# Design review: an antibody Fv against Pseudomonas aeruginosa acylphosphatase

Target acylphosphatase: MARICLHAYVGGRVQGVGFRQATREEADRLELDGWVRNLDDGRVEVVWEGEEDRAKALERWLGRGPRHAEVSAVEVEQMPLQGIAGFVVRR

Starting Fv: VH: EVQLVQSGAEVKKPGESLKISCKGSGYILDDLFFGWVRQMPGKGLEWMGIIAPRNSRTRYSPSFQGQVTISADKSITTAYLQWSSLKASDTAMYYCARADGDDGPGLFDLWGQGTLVTVSS VL: DIVMTQTPLSSPVTLGQPASISCRSSQSLYVFLRPPRLSWLQQRPGQPPRLLIYEVSNRASGVPDRFSGSGAGTDFTLKISRVEAEDVGVYYCMQSTRVPYTFGGGTKVEIK

Co-folded model of the target and the binder:
């Protein structure tokens, strides 16, 4: 299976609702590498890479987010593989 | 203060098994990763692999895939490096290091003291 | 795999004089909107490695300001503005931008 790398900006009520931790948990379950962080403008930024089917599954999950999130937009682009080892919550 | 403390030096014969350890003490980070690095006598540094104790996911250097096993025990913040059958060419110093995340002080910012493994007949 | 090539292999330096160590990668370490994961390590005789510089140019905690890093793309440099006796050892560049992580071959800095 092909590995792909995706980059997303997630908008809506997505900060202060456990979004970054939930993203890490979902990425762990899907065996994806990358990172997630909060942006100063209120969005969440995510980079992830791994097997294509699993990477696309995380993309779909980002459209829902955790229970208390209200996701209004997910802007996704494909990037070259970054070679990231593991998934982290960035500061 | 966070420290990495490795198990003591080992003298082994070819064909024997070995498991060495690296214990983190002090504050434990959720995103803690352990890396293992080999240094053969008089040689440079070689990255062997990395593990996240949180979920036990590992990534190996191709040179070491299938040659060693990297494992971890999150409950005691310890990573392990093990061989099922040592060779004389495994004689080296083995370092563990903390591999922090993207925004931290950078990867491999804290190193253990090293474990000398000597394999000779 | 990204090959990291360091020059010189040995750098004998008079105390108080500068030293400059070059590290070249076989592939660009460019990362979109981030510094490359290019680090410099110091290994004093008989000691484990120590992080000096991360992300090309940031000094790690407790590292004197006589150490500086620079570079981009495939070419990176570590400079020591005035070499002191405690700076003797082997210096390694390392990339952790892409798995597998790779080290340069090392540069021995010594007092002549």
């Amino acid at each position: 299976m092909a590995r792909i790398c995706l980059h997303a900006y997630v908008g809506g009520r997505v900060q202060g609702v456990g979004f970054r931790q939930a993203t890490r948990e979902e990425a762990d379950r899907l065996e994806l590498d990358g990172w997630v962080r909060n942006l100063d403008d209120g969005r969440v930024e995510v980079v992830w890479e791994g097997e294509e089917d699993r990477a696309k599954a995380l993309e779909r999950w980002l459209g829902r987010g955790p229970r208390h999130a209200e996701v209004s937009a997910v802007e996704v682009e494909q990037m070259p593989l970054q070679g990231i080892a593991g998934f982290v919550v960035r500061r | 203060e966070v420290q990495l403390v490795q198990s003591g030096a080992e003298v082994k014969k070819p064909g024997e098994s070995l498991k060495i350890s690296c214990k983190g003490s002090g504050y434990i980070l959720d995103d803690l990763f352990f890396g293992w690095v080999r240094q053969m006598p008089g040689k440079g540094l070689e990255w062997m692999g990395i593990i996240a104790p949180r979920n036990s996911r590992t990534r190996y250097s191709p040179s070491f895939q299938g040659q060693v096993t990297i494992s971890a025990d999150k409950s005691i913040t310890t990573a392990y490096l093990q061989w099922s059958s040592l060779k004389a060419s495994d004689t080296a110093m083995y370092y563990c290091a903390r591999a922090d995340g993207d925004d931290g002080p950078g990867l491999f910012d804290l190193w253990g003291q090293g474990t000398l493994v000597t394999v000779s007949s | 795999d990204i090959v990291m090539t360091q020059t010189p292999l040995s750098s004998p330096v008079t105390l108080g004089q500068p030293a400059s160590i070059s590290c070249r990668s076989s592939q660009s370490l460019y990362v979109f909107l981030r510094p490359p994961r290019l680090s410099w390590l110091q290994q004093r005789p008989g000691q484990p490695p120590r992080l000096l510089i991360y992300e090309v140019s940031n000094r790690a905690s407790g590292v004197p300001d006589r150490f500086s890093g620079s570079g981009a793309g495939t070419d990176f440099t570590l400079k020591i503005s005035r070499v002191e006796a405690e700076d003797v050892g082997v210096y390694y560049c390392m990339q952790s931008t892409r798995v597998p992580y790779t080290f340069g071959g090392g540069t021995k800095v010594e007092i002549k």

Binder residues are marked HC (heavy chain) or LC (light chain) and numbered sequentially along each chain; unmarked residues belong to the target. All structures and binding effects were computed, not measured, and may be mistaken.

The site spanned a helix bearing R24 and D28, strands bearing D33, W35 and V88, and nearby loops. At the start, HC D30 and HC D31 formed salt bridges with R24, CDR-H2 engaged D28 and D33, CDR-H3 lay against R90, and the light chain reached W35, G83 and A85. Each mutant was built on, and compared with, the best design so far.

## 1. HC D103R

HC D103R was a predicted setback. The CDR-H3 aspartate had rested against R90, and the mutant could not be placed reliably. Repulsion from R90 may have contributed in this setting.

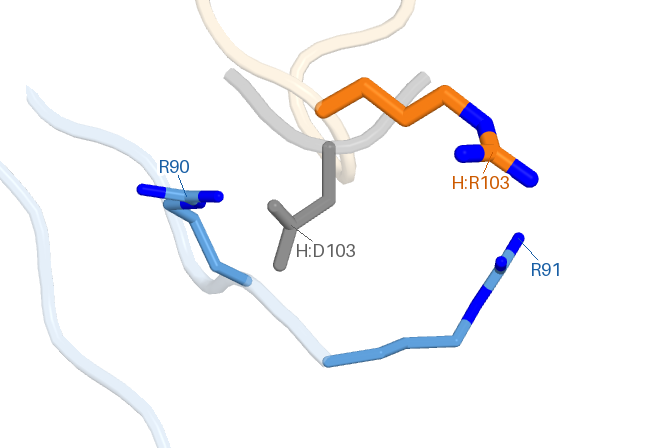
HC D103R near R90 and R91, with the old side chain gray, the new one orange and target residues blue. Only one of the repeated predictions is pictured each time, with dashes for its possible hydrogen bonds; the discussion ignores those that don't recur across predictions.

## 2. HC D103Y

HC D103Y impaired modelled binding. A bulky, neutral ring replaced the small acid beside R90, but the resulting structure was too uncertain to explain the loss.

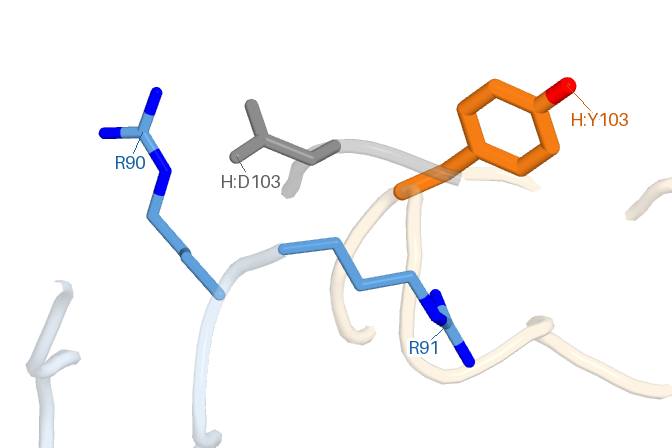
HC D103Y laid onto the earlier design's pose, near R90 and R91.

## 3. HC N55K

HC N55K seemed to hurt predicted binding badly. The CDR-H2 asparagine had hydrogen-bonded to D28; lysine gave no dependable pose despite its complementary charge. Length and hydrogen-bond geometry probably mattered more than charge.

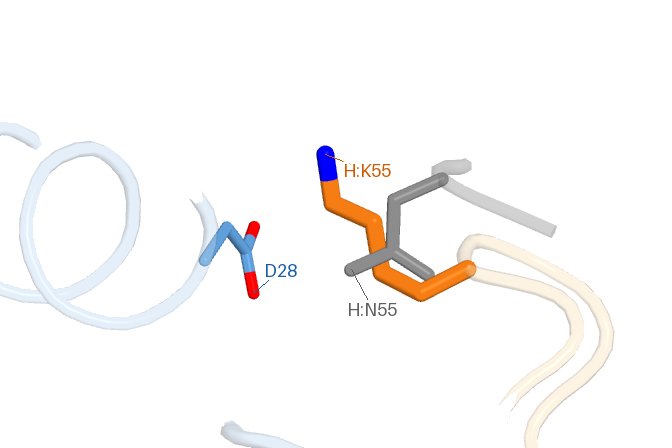
HC N55K beside D28.

## 4. HC D103I

HC D103I was predicted to underperform the best design so far. Its contacts could not be assigned. Basic, aromatic and aliphatic replacements had all fallen short, suggesting that the starting loop favored an acid beside R90.

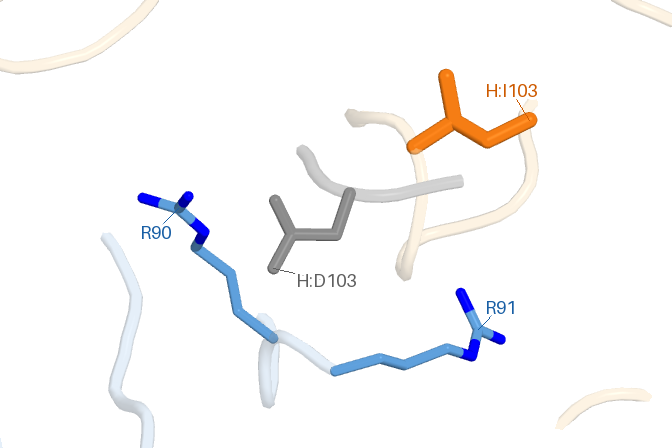
HC D103I overlaid on the earlier design's pose, with R90 and R91.

## 5. HC R54H

With HC R54H, computed binding went down. This CDR-H2 arginine had formed a salt bridge with D28, hydrogen-bonded to the F87 backbone and lain against R24 despite their like charges. Histidine, whose placement was uncertain, probably lacked the reach and charge to do the same.

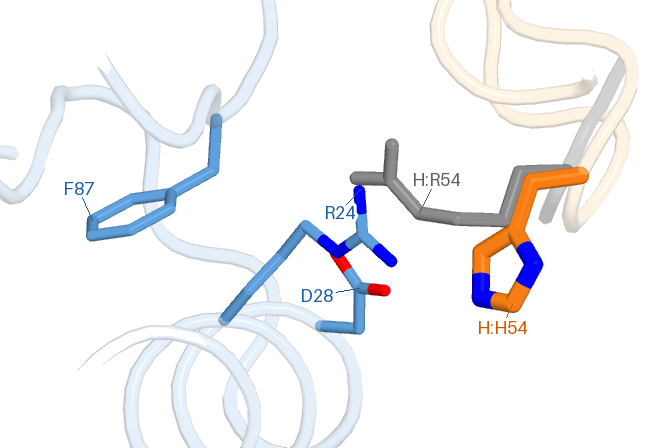
HC R54H laid onto the earlier design's pose, with R24, D28 and F87.

## 6. LC L33I

LC L33I moved predicted binding upward. In CDR-L1, leucine had made no lasting contact, whereas isoleucine settled against W35 and M79, suggesting that its branching suited this hydrophobic patch. HC R57 also gained a hydrogen bond to the E31 backbone, and LC R34 no longer sat close to the like-charged R90. The mutation was carried forward.

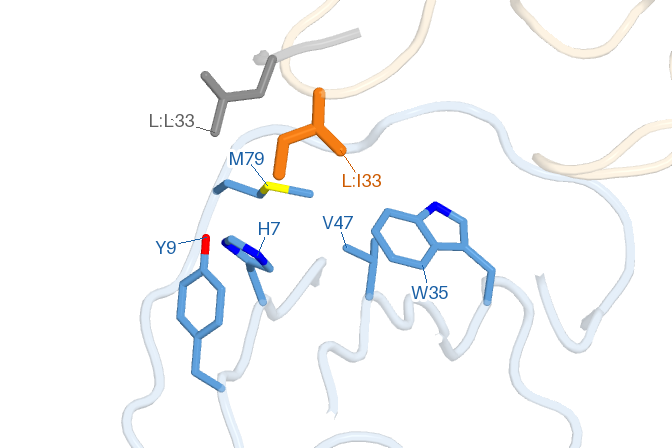
LC L33I among H7, Y9, W35, V47 and M79.

## 7. HC A52L + HC D102S

HC A52L + HC D102S was a large predicted improvement. In CDR-H2, leucine grazed G86 and F87, where alanine had made no steady contact. In CDR-H3, the aspartate's faint contact with V88 and R90 gave way to a hydrogen bond between the serine's backbone and R91.

HC D103 gained a salt bridge with R91, and HC F33 took over contact with A85 from LC V99. Neither mutation could be credited alone, and both were kept.

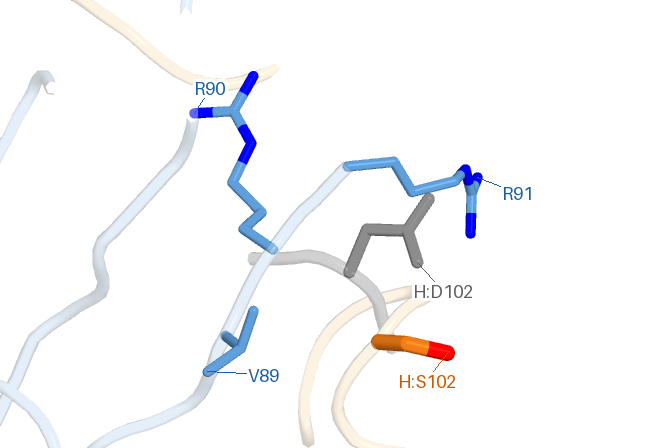
HC D102S beside V89, R90 and R91.

## 8. HC D31E + LC Y101F

HC D31E + LC Y101F severely impaired modelled binding. The longer CDR-H1 acid retained the R24 salt bridge and V88 contact but lost the hydrogen bond to the V89 backbone. Removing the tyrosine hydroxyl in CDR-L3 ended a marginal contact with A85. LC V99 regained A85, while HC R57 lost its bond to the L32 backbone. The lost hydrogen bonds were a plausible cause, though either mutation could have been responsible.

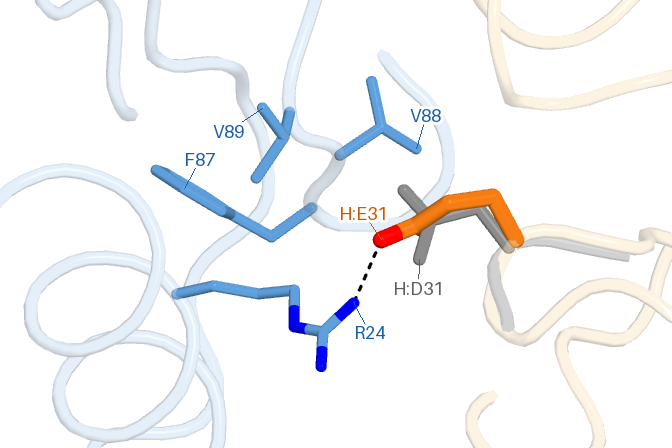
HC D31E with R24, F87, V88 and V89.

## 9. HC R54L

HC R54L appeared to hurt computed binding greatly. No trustworthy pose emerged, but a leucine side chain could supply neither the D28 salt bridge nor the hydrogen bond to F87. As with histidine, the result pointed to a need for arginine's charged tip.

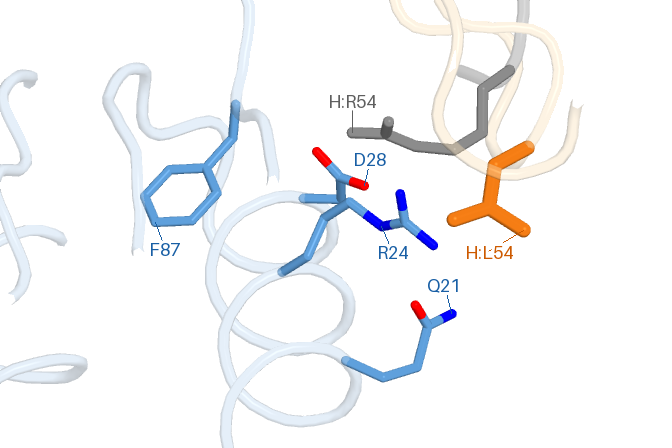
HC R54L with Q21, R24, D28 and F87.

## 10. HC D30T + HC L52A

HC D30T + HC L52A fell far below the best design so far in the predictions. Threonine gave up the R24 salt bridge, and the return to alanine removed the light touch on G86 and F87. HC D31 lost its V88 and V89 contacts, and A85 passed from HC F33 back to LC V99. CDR-H1 seemed to have loosened, although the two mutations' shares could not be separated.

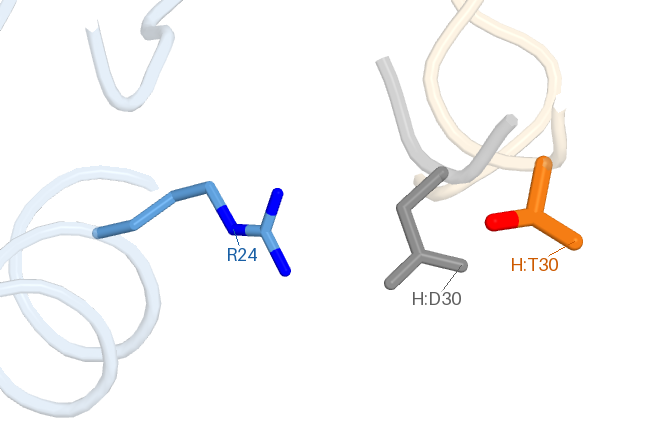
HC D30T beside R24.

## 11. HC N55F + LC F32Y

With HC N55F + LC F32Y, predicted binding went down sharply. HC N55 had touched and hydrogen-bonded to D28, while LC F32 in CDR-L1 had lain against H7 and M79. Neither replacement could be located with confidence. Phenylalanine's inability to hydrogen-bond to D28 offered one explanation, leaving the tyrosine's own effect unknown.

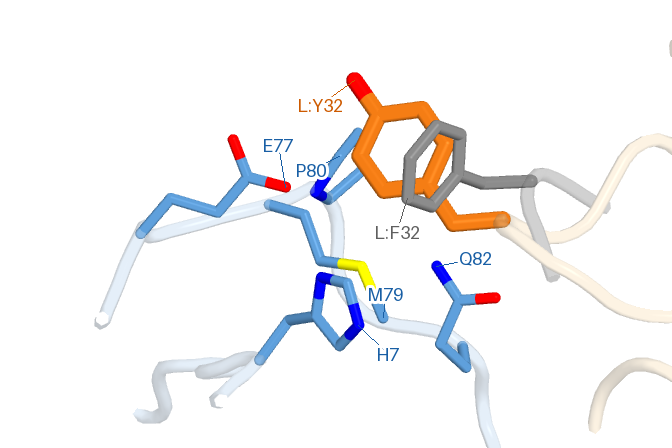
LC F32Y with H7, E77, M79, P80 and Q82.

## 12. LC F32V

LC F32V sent modelled binding downward. Valine lost the ring's contacts with H7 and M79, presumably because it was too short. Hydrogen bonds from HC R57 to the L32 backbone and from LC R98 to the Q82 backbone also disappeared.

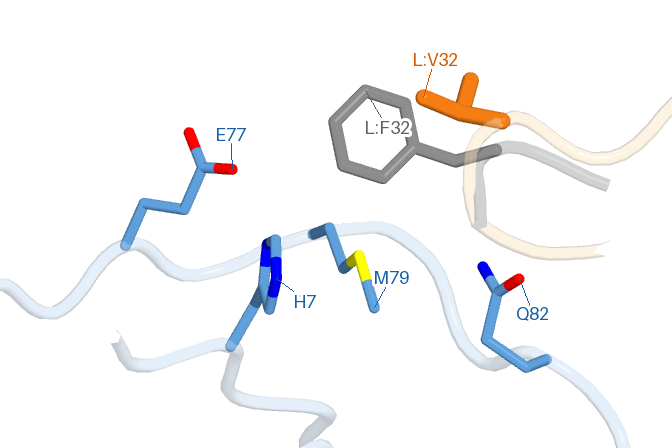
LC F32V with H7, E77, M79 and Q82.

## 13. HC N55R

HC N55R was a major predicted setback. Asparagine's fit against D28 gave way to an unresolved binding mode. Like the lysine and phenylalanine mutants, this suggested that the position needed a compact polar group.

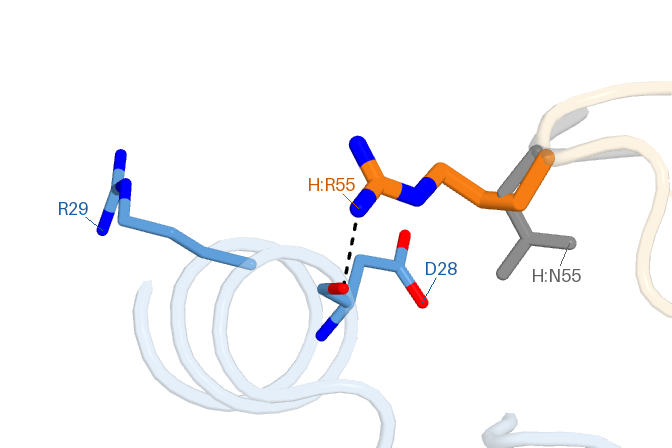
HC N55R near D28 and R29.

## 14. HC D103R

HC D103R enhanced predicted binding this time and was carried forward. The aspartate had by now been paired with R91; arginine kept the packing but replaced the salt bridge with neighboring like charges. HC S102 gained a backbone-to-backbone hydrogen bond with R91, and LC R37 came near the like-charged R90.

Charge did not explain the gain, though the backbone bond might have. The contrast with mutant 1 suggested that the mutations kept in between had changed what this position could accept.

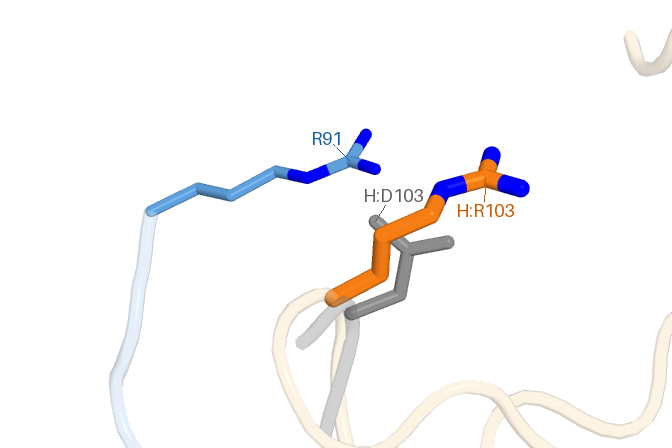
HC D103R beside R91.

## 15. HC D30A + HC D31N

HC D30A + HC D31N seemed to do great harm to computed binding. Both salt bridges to R24 vanished: alanine only brushed it, and asparagine also lost the V88 and V89 contacts. R24 apparently needed negative charge opposite it, though neither acid was tested alone.

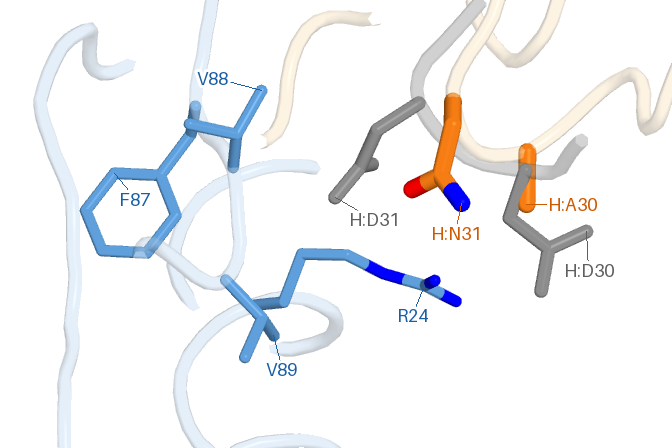
HC D30A + HC D31N with R24, F87, V88 and V89.

## 16. HC R57W

HC R57W was predicted to underperform the best design so far by a wide margin. The CDR-H2 arginine had touched E31, hydrogen-bonded to the L32 backbone and formed a salt bridge with D33. Tryptophan hydrogen-bonded to D33 and lay against D33, A85 and G86.

HC D31 gained packing against R24, but HC F33 lost G86, and HC R59 lost both its proximity to R3 and its bond to the I84 backbone. The ring probably crowded its neighbors without making up for the salt bridge.

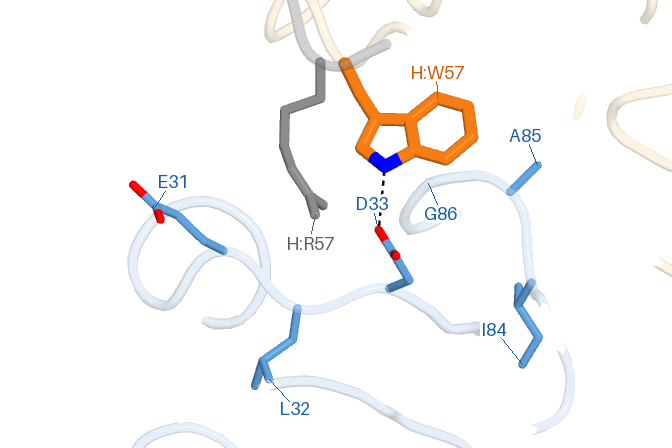
HC R57W with E31, L32, D33, I84, A85 and G86.

## 17. LC V31Y

With LC V31Y, predicted binding stayed about where it was. The CDR-L1 valine had only skimmed Q82 and tyrosine found no stable partner, consistent with a peripheral position. The mutation was not kept.

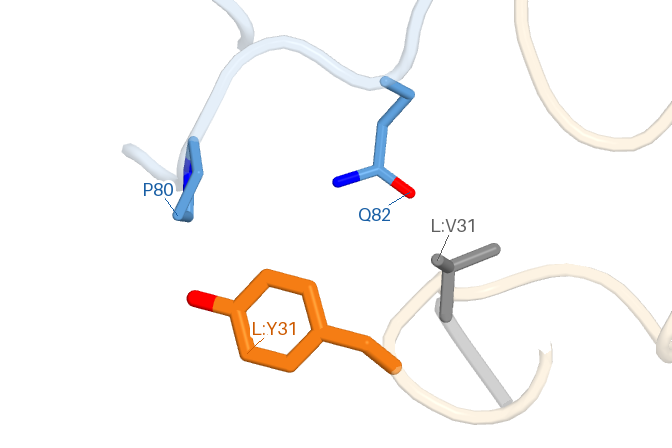
LC V31Y near P80 and Q82.

## The best design and what the predictions favored

Mutant 14 was the best overall, carrying HC A52L + HC D102S + HC D103R + LC L33I. Its predicted binding was far better than the start's, with a confidently modelled interface.

Final Fv: VH: EVQLVQSGAEVKKPGESLKISCKGSGYILDDLFFGWVRQMPGKGLEWMGIILPRNSRTRYSPSFQGQVTISADKSITTAYLQWSSLKASDTAMYYCARADGSRGPGLFDLWGQGTLVTVSS VL: DIVMTQTPLSSPVTLGQPASISCRSSQSLYVFIRPPRLSWLQQRPGQPPRLLIYEVSNRASGVPDRFSGSGAGTDFTLKISRVEAEDVGVYYCMQSTRVPYTFGGGTKVEIK

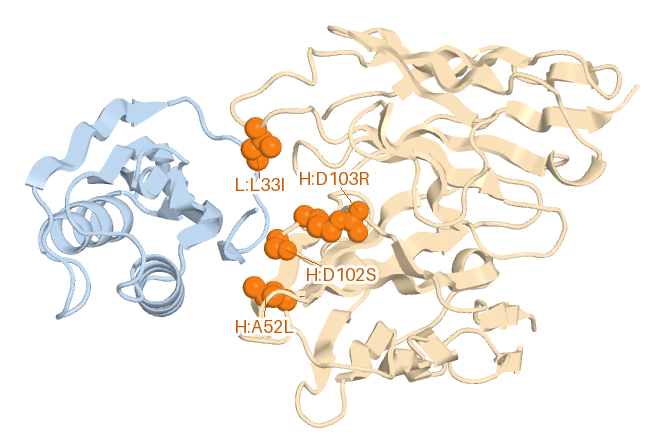
The final complex, with the target pale blue, the binder pale orange and side chains that differ from the start as orange spheres.

The predictions favored a closely matched polar core: aspartates at HC 30 and HC 31 facing R24, arginine at HC 54 and asparagine at HC 55 facing D28, and arginine at HC 57 facing D33. Several of these also hydrogen-bonded to the target's backbone, so reach probably mattered alongside charge. HC R59 at D33 and HC F33 across A85, G86 and V88 added contacts but were never varied.

Around that core, the predictions preferred phenylalanine at LC 32 and isoleucine at LC 33 over M79 and W35, and leucine at HC 52 together with serine at HC 102, whose backbone bonded to R91. Arginine at HC 103 was favored only in the design that already held the other three mutations.

They argued against neutralizing the CDR-H1 acid pair, shortening HC R54 or LC F32, enlarging HC N55 even with a complementary charge, and trading the salt bridge of HC R57 for aromatic bulk.